# Side-chain edits in a minibinder against a CheW-like protein

The target was a CheW-like domain-containing protein from Nitrosomonadales, or possibly one domain of it.

Target sequence: MTIGLPRRYGAPLAAAQEWIGFEVANIKFLVPHAQVNEISEMPPVFRLPNTGRWLFGLVNLHGNLVPVFDLASLIGGACNTKSKTMLLVLGRGDAIAAIVVNGIPNRKRFGASNRTSLPAFPESIRDYISNAYAEEEQVWLELDHVRFFEMMAHRISG

Starting 73-residue minibinder: MIVELEFEYRDSYIKIIYDPDTDERETIYRPPAKGIARILEELIRELFKTSSKPEEGVEEIREVLDAALASYQ

Structure prediction before any mutation:
Amino acid sequence: MTIGLPRRYGAPLAAAQEWIGFEVANIKFLVPHAQVNEISEMPPVFRLPNTGRWLFGLVNLHGNLVPVFDLASLIGGACNTKSKTMLLVLGRGDAIAAIVVNGIPNRKRFGASNRTSLPAFPESIRDYISNAYAEEEQVWLELDHVRFFEMMAHRISG
Amino acid sequence: MIVELEFEYRDSYIKIIYDPDTDERETIYRPPAKGIARILEELIRELFKTSSKPEEGVEEIREVLDAALASYQ
Repeated sequence: MTIGLPRRYGAPLAAAQEWIGFEVANIKFLVPHAQVNEISEMPPVFRLPNTGRWLFGLVNLHGNLVPVFDLASLIGGACNTKSKTMLLVLGRGDAIAAIVVNGIPNRKRFGASNRTSLPAFPESIRDYISNAYAEEEQVWLELDHVRFFEMMAHRISG
Repeated sequence: MIVELEFEYRDSYIKIIYDPDTDERETIYRPPAKGIARILEELIRELFKTSSKPEEGVEEIREVLDAALASYQ
């Protein structure tokens, strides 16, 4: 028995959401398309002293300093990637930060019909993965980039 | 002894004031510098907790910032 006719009546149509898909250390990730600020080739990177390997360093983007994180290092995979590294800049205003990714990020459109169960993935990133989506034979992990950047700031010396 | 790290370039401004004797800190920034400001604040604090020569570490940070800001030109 359904909860009631009003819930089926007027329920919003399920709509696909726009994502940007990218790869890090052979794992496929998604962030909302609206959260992508810029995608570029790697600019000069300036490394800070006494930081962990997951922090690539700082870049100067259009006159602003932006921190760049190496998610691959956190995953722990020794990625002998054949793909060109790219800079994926996420967020807006005072929360802007970047991730080093493999290959060129591209658009993905997933909705509820694409949702799937979380596969096995590295424990080191468990706190940053909220959902998984499937397309053909590939699974994409939704990255909570806001939480990721916040937690990385607490690991400066680790 | 109060440690200050300050820099400004175009739309970025950060000033960190840290007192290692009291562990008091004040960070002032103009967006979009919040992420960098948090990283620098924690790094300076960790230098004074773990390094035998934390002041040299702060100067190294300043050199990196100067190089990064100069790279735009």

The site on the target comprised hydrophobic strand residues (Leu58, Leu65, Pro67), loops around Phe46, Gly63 and Asp94, and the C-terminal stretch from Ala153. The binder met it mainly with two helices and several loops. All structures and changes in binding were computed, not measured at the bench.

## Design 1: L43F and Y72L

Binder Leu43, in the first helix, lay against target Leu48, Asn50, Thr51 and Ile156, while Tyr72, in the binder's tail, met target Asn60, His62 and Gly63. The variant was predicted to perform worse than the start. Phe43 kept only target Leu48 and Thr51, and Leu72 had no lasting partner. Either loss could have mattered.

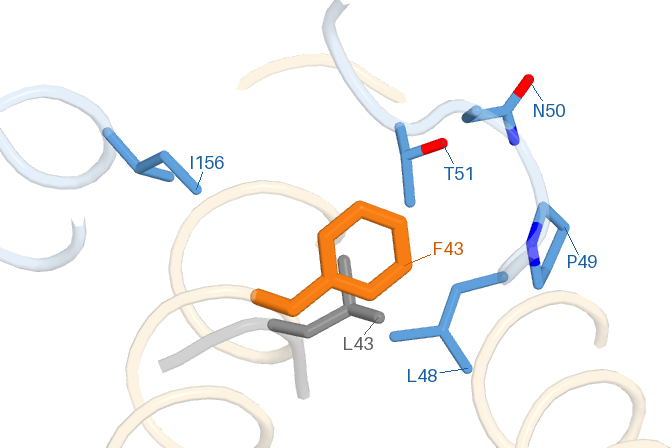
L43F, with the old side chain gray, the new one orange, and target Leu48, Asn50, Thr51 and Ile156 blue. These views use one predicted model apiece and draw its polar contacts as dashes; the description keeps to bonds found in a majority of the models.

## Design 2: Y9F and P31I

In the binder's loops, Tyr9 touched target Gly63 and Pro31 touched target Asp94. The prediction for this pair: worse than the start. Phe9, lacking the hydroxyl, only grazed Gly63, while Ile31 met target Gly93 and Asp94, perhaps a poor setting for a branched hydrocarbon.

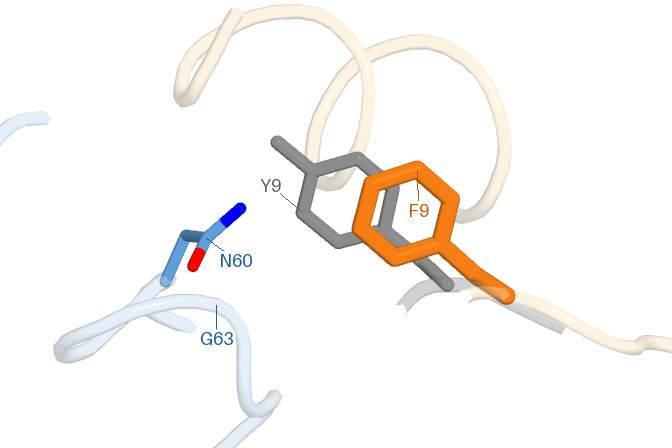
Y9F near target Asn60 and Gly63.

## Design 3: I36M and V64Q

Binder Ile36, in the first helix, rested on target Leu58, Leu65, Val66 and Pro67. Val64, in the second, covered target Phe46, Arg47 and Leu48. Predicted binding was flat, so the start remained the best design so far. Met36 lost Pro67, and Gln64 kept only Arg47, hydrogen-bonding to its backbone. That bond and new binder loop contacts may have offset the lost packing.

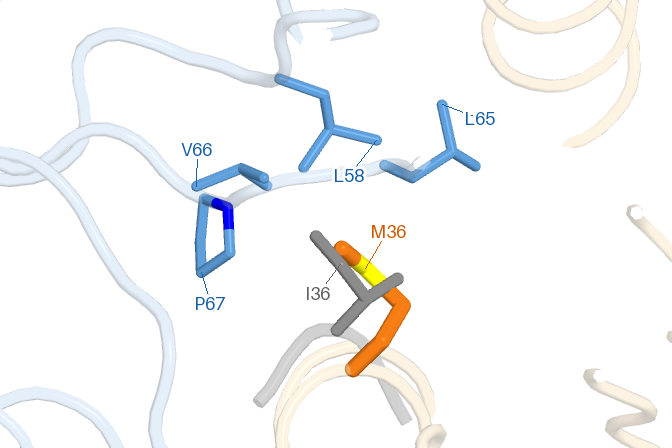
I36M beside target Leu58, Leu65, Val66 and Pro67.

## Design 4: I36L and R38I

Binder Ile36 sat on the target's hydrophobic strands, while nearby Arg38 had no stable partner. These edits likely made a far tighter binder, and both were carried forward. Leu36 settled on target Leu58 and Leu65, and Ile38 just reached target Ala153.

Binder Tyr9 also gained target Asn64 and Leu65, and binder Arg10 bonded to the backbone of target His62, but design 3 had those contacts without benefit. Leucine's shape or a nonpolar residue at 38 may have helped, though the contacts did not explain so large a gain.

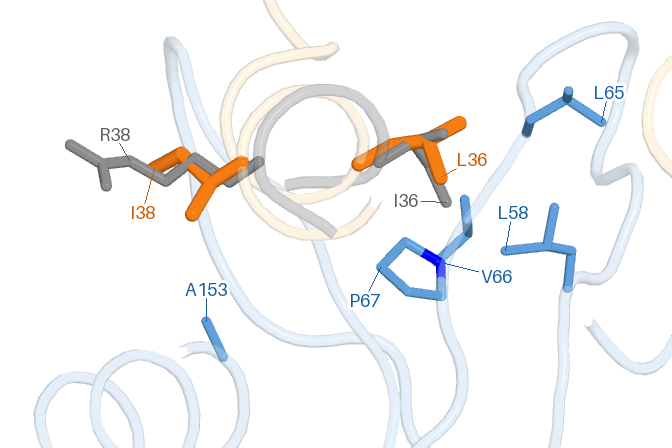
I36L and R38I with target Leu58, Leu65, Pro67 and Ala153.

## Design 5: Y9G and E42N

Binder Tyr9 now lay on target Asn64 and Leu65, and Glu42, in the first helix, hydrogen-bonded to target Ser157. The variant was predicted to outperform design 4 and became the best design so far.

Asn42 bonded to the backbone of target Ala153 and touched target Ile156. Gly9 made little contact, but the backbone of binder Arg10 and Asp11 gained hydrogen bonds to the target's Gly63–Asn64 segment. Glycine's flexibility may have let the loop settle closer, although neither edit was tested alone.

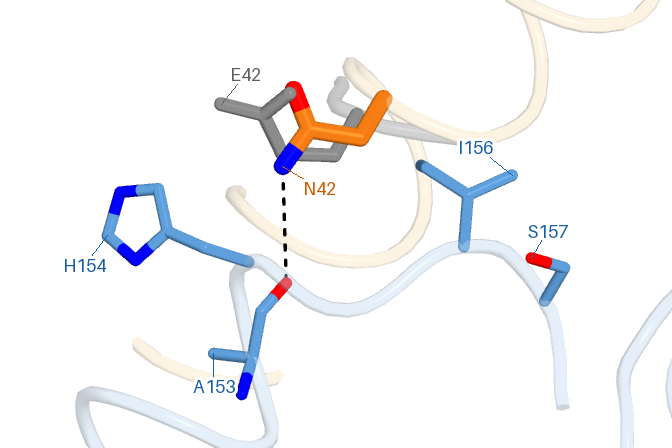
E42N near target Ala153, His154, Ile156 and Ser157.

## Design 6: G57V

Binder Gly57, in the second helix, only brushed target Pro49. The computed call: no difference from design 5. Val57 made fuller contact with the proline ring, but extra packing there apparently added little.

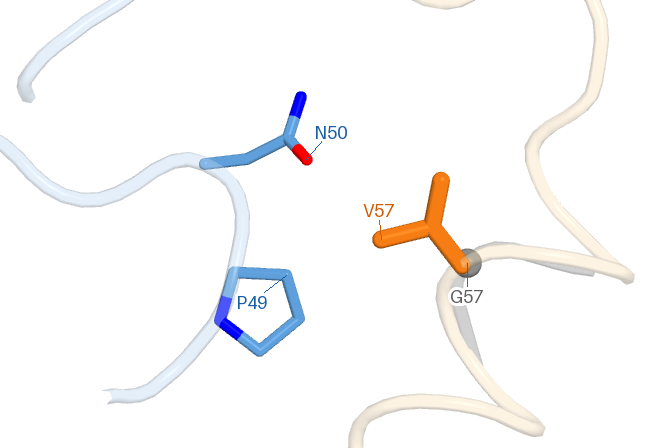
G57V beside target Pro49 and Asn50.

## Design 7: L36V and E60V

Binder Leu36 contacted target Leu58 and Leu65, and Glu60, in the second helix, leaned on target Pro49. Modelled binding stayed level with design 5. Val36 traded Leu58 for target Val66 and Pro67, while Val60 kept Pro49. One set of nonpolar contacts seemed to substitute for another.

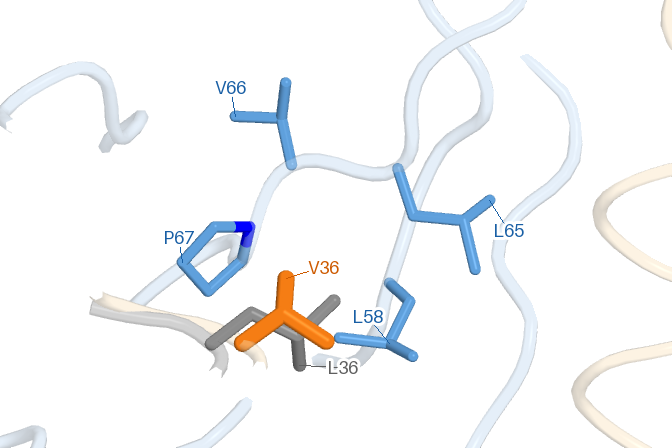
L36V with target Leu58, Leu65, Val66 and Pro67.

## Design 8: R10H

Binder Arg10 hydrogen-bonded to the backbone of target His62 through its side chain, and to target Gly63 and Asn64 through its main chain. R10H was expected to bind neither more tightly nor more loosely than design 5. His10 lost His62 but kept the main-chain bonds, suggesting that the side-chain bond was dispensable.

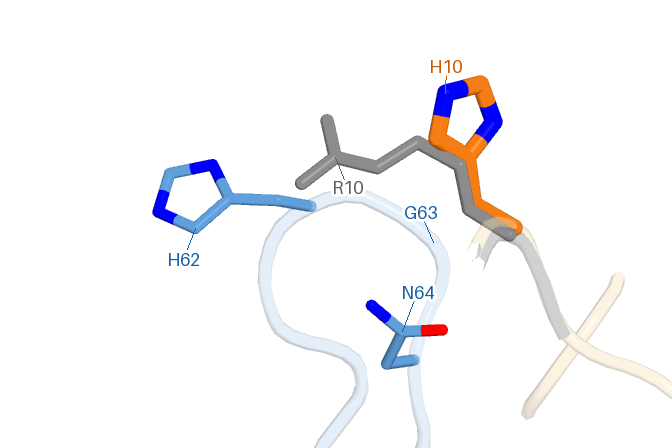
R10H near target His62, Gly63 and Asn64.

## Design 9: I38S and V64Y

In design 5, binder Ile38 lay against target Ala153 and His154, and binder Val64 against target Phe46 and Leu48. The variant was predicted to perform far worse. Ser38 kept only Ala153, and Tyr64 shifted to target Arg47 and Pro49. Binder Leu47, Ile61 and Ala67 also lost contacts, as though the large ring had displaced the helices.

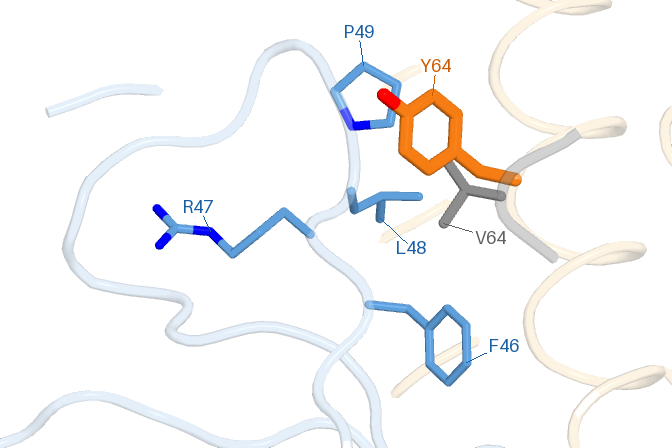
V64Y with target Phe46, Arg47, Leu48 and Pro49.

## Design 10: R10K

This edit kept the positive charge of binder Arg10, whose side chain reached target His62. The prediction: no difference from design 5. Lys10 gave up His62 and preserved the main-chain bonds, which probably mattered more than the side chain.

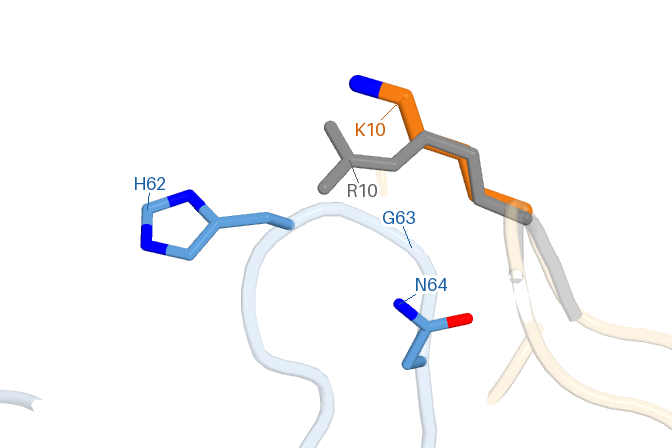
R10K near target His62, Gly63 and Asn64.

## Design 11: I61Y and V64Y

On the binder's second helix, Ile61 touched target Pro49, and Val64, a turn away, touched target Phe46 and Leu48. Predicted binding was sharply down from design 5. Tyr61 reached Leu48 and bonded to the Pro49 backbone, but Tyr64 met only Pro49, and binder Ile39 and Leu40 lost hydrophobic contacts. Shared with design 9, Tyr64 was the likeliest cause, though never isolated.

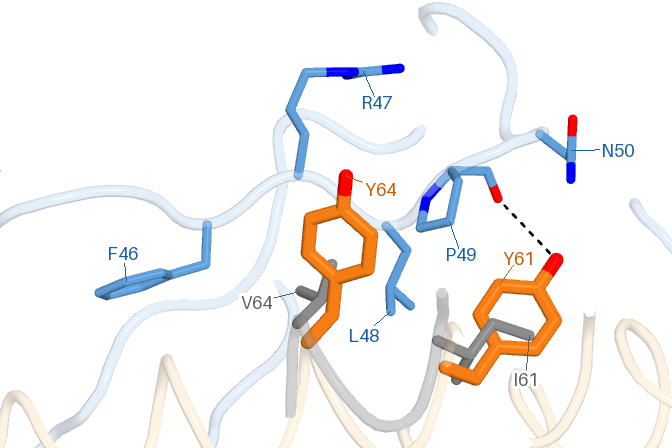
I61Y and V64Y along target Phe46 to Asn50.

## Design 12: E60D and L69K

Binder Glu60 rested on target Pro49, and Leu69, at the end of the same helix, on target Leu65. The edits likely left binding about as tight as in design 5. The shorter Asp60 scarcely reached Pro49, and Lys69 lost Leu65 but retained a backbone bond to target Asn60. Both side chains appeared to be minor contributors.

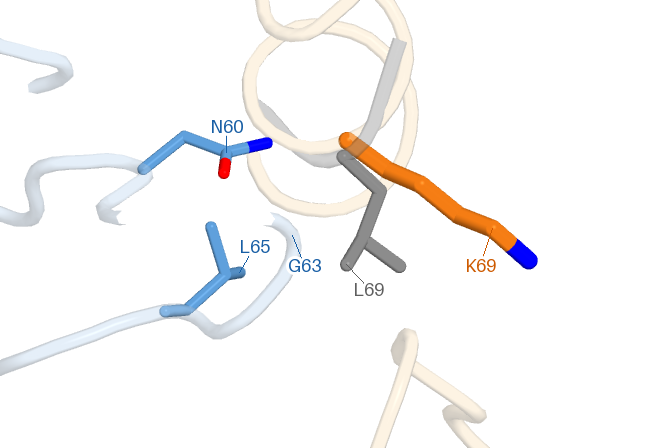
L69K near target Asn60, Gly63 and Leu65.

## Design 13: P31S and L36F

Binder Pro31 touched target Asp94, and binder Leu36 touched target Leu58 and Leu65. In the prediction, this variant performed worse than design 5. Ser31 bonded to the backbone of target Gly93 and Asp94, and Phe36 added target Pro67, but binder Ile39 lost target Leu55. The ring may have crowded its neighbour.

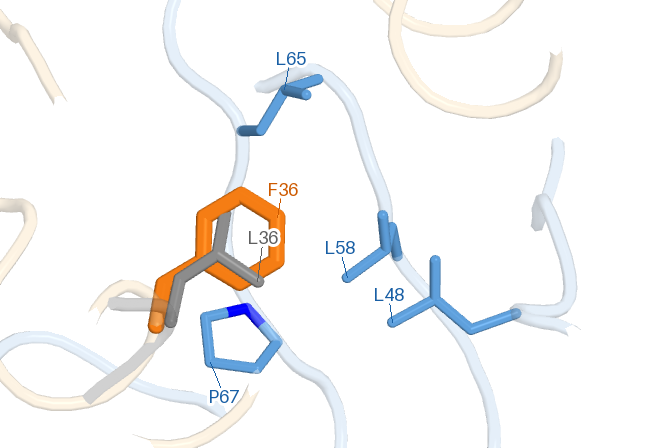
L36F among target Leu48, Leu58, Leu65 and Pro67.

## Design 14: R10Q and A68F

Binder Arg10 reached target His62, while Ala68, in the second helix, nestled against target Phe46 and Leu65 with a backbone bond to target Asn60. The computed call: worse than design 5. Gln10 kept its main-chain bonds, as histidine and lysine had. Phe68 spread across more of the target, but it and binder Leu69 lost their bonds to Asn60, pointing to excess bulk at 68.

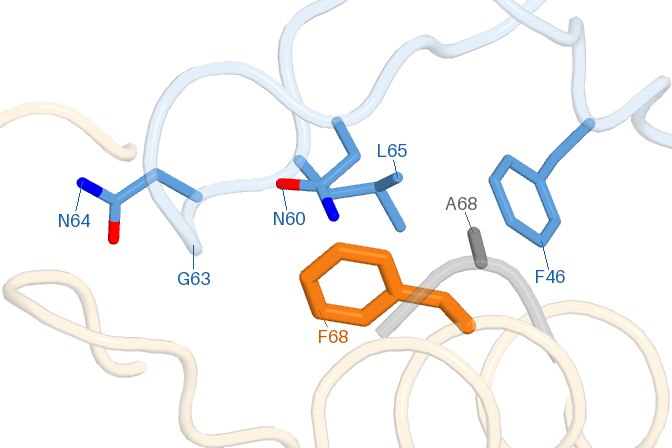
A68F with target Phe46, Asn60, Asn64 and Leu65.

## Design 15: P31E and I38R

Binder Pro31 lay on target Asp94, and binder Ile38 on target Ala153 and His154. Predicted binding was down from design 5. Both replacements kept those partners, and Glu31 added target Gly93, so the contacts alone gave no explanation. Repulsion from Asp94 or the loss of a nonpolar side chain at 38 was plausible.

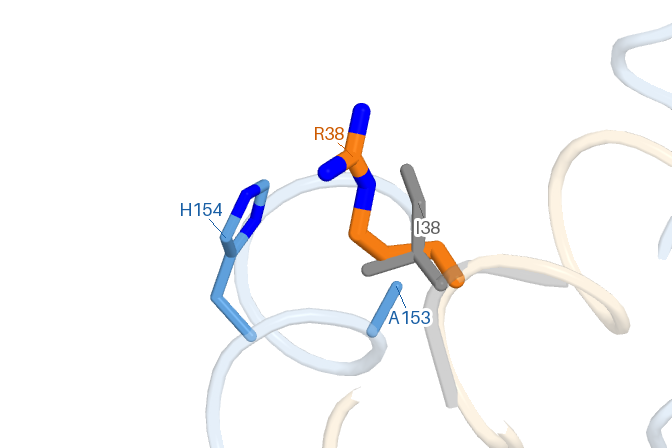
I38R beside target Ala153 and His154.

## Design 16: P31G

This edit removed the ring of binder Pro31, which rested on target Asp94. It likely made a tighter binder than design 5, giving a new best design so far. Gly31 hardly met Asp94, but binder Tyr29 now lay against that aspartate and hydrogen-bonded to it, and binder Pro32 reached target Asn64. A smaller, more flexible residue probably allowed the rearrangement.

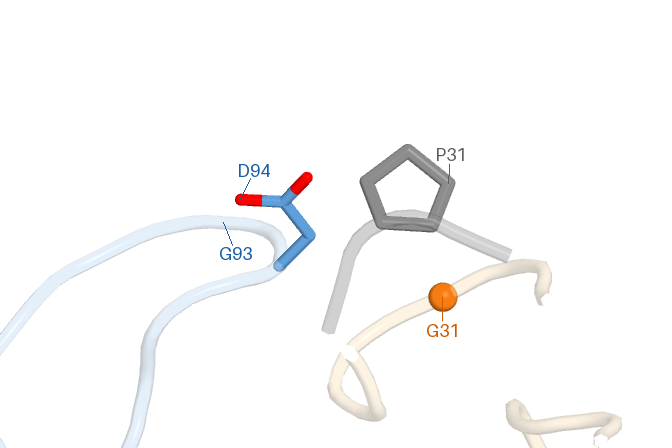
P31G beside target Gly93 and Asp94.

## Design 17: L43R

Binder Leu43 contacted target Leu48, Asn50 and Thr51. The variant was predicted to perform on par with design 16. Arg43 left Leu48 but bonded to the backbones of target Asn50, Arg155 and Ile156, apparently an even trade of packing for hydrogen bonds.

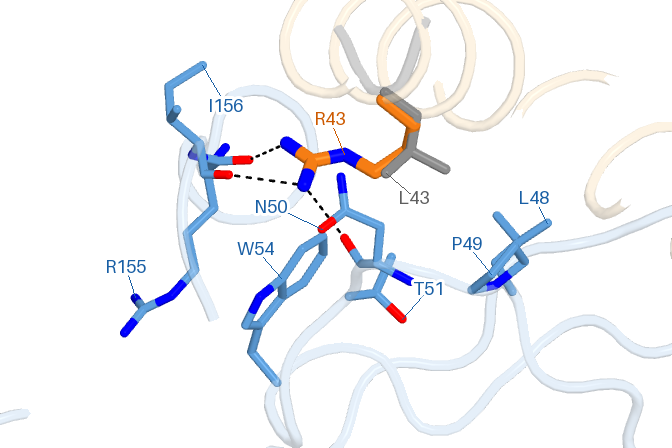
L43R among target Leu48, Asn50, Thr51, Arg155 and Ile156.

## Design 18: A68L

The methyl group of binder Ala68 sat against target Phe46 and Leu65. The prediction: worse than design 16. Leu68 reached further, to target Leu58 and Val59, but binder Leu69 lost its bond to target Asn60 and binder Ser71 left Phe46. Like phenylalanine, leucine seemed to push the helix end out of place.

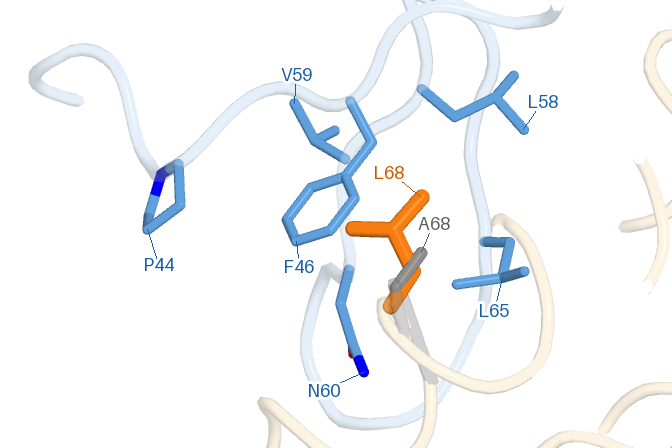
A68L among target Phe46, Leu58, Val59, Asn60 and Leu65.

## Design 19: K34R and S71T

Lys34, opening the binder's first helix, held target Asp94 through packing and a backbone bond, while binder Ser71 touched target Phe46. Computed binding was flat relative to design 16. Both replacements kept those contacts, and Arg34 added a salt bridge to target Glu150. Competition from water may have cancelled its benefit.

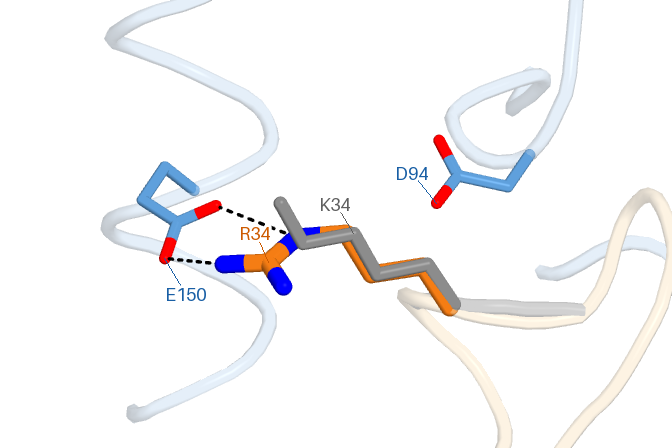
K34R near target Asp94 and Glu150.

## What the predictions favored

Design 16 was the best overall, predicted to bind far better than the start, with a confidently modelled interface. It carried Y9G, P31G, I36L, R38I and E42N.

Final sequence: MIVELEFEGRDSYIKIIYDPDTDERETIYRGPAKGLAIILENLIRELFKTSSKPEEGVEEIREVLDAALASYQ

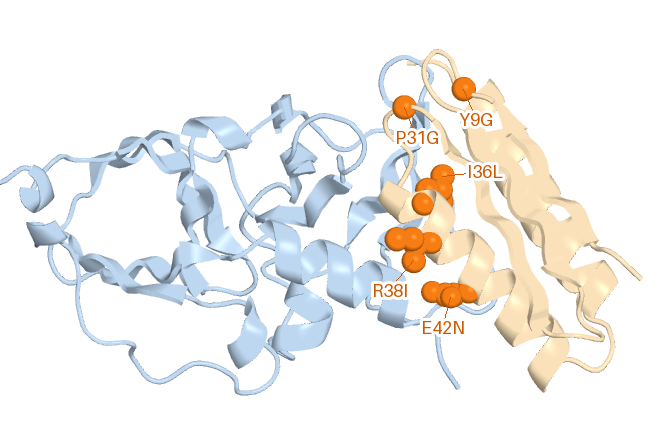
The final complex, with the target pale blue, the binder pale orange and side chains that differ from the start as orange spheres.

The predictions favored modestly sized nonpolar side chains on the binder's helices: Leu36 on target Leu58 and Leu65, Ile38 on target Ala153 and His154, Val64 on target Phe46 and Leu48, and a small Ala68 beside target Asn60. Binder Ile39 and Leu40 completed this face but were never varied.

In the binder's loops, they favored glycine at 31 and, paired with Asn42, at 9. These probably helped binder Tyr29 reach target Asp94, and the backbone of binder residues 10 and 11 engage target Gly63 and Asn64. Binder positions 10, 34, 57, 60, 69 and 71 tolerated substitution, and 43 accepted arginine.

Above all, the predictions argued against added bulk. Leucine at binder position 68 was unfavorable alone, as was every paired edit that put an aromatic ring at 36, 43, 64 or 68, with the largest losses accompanying Tyr64.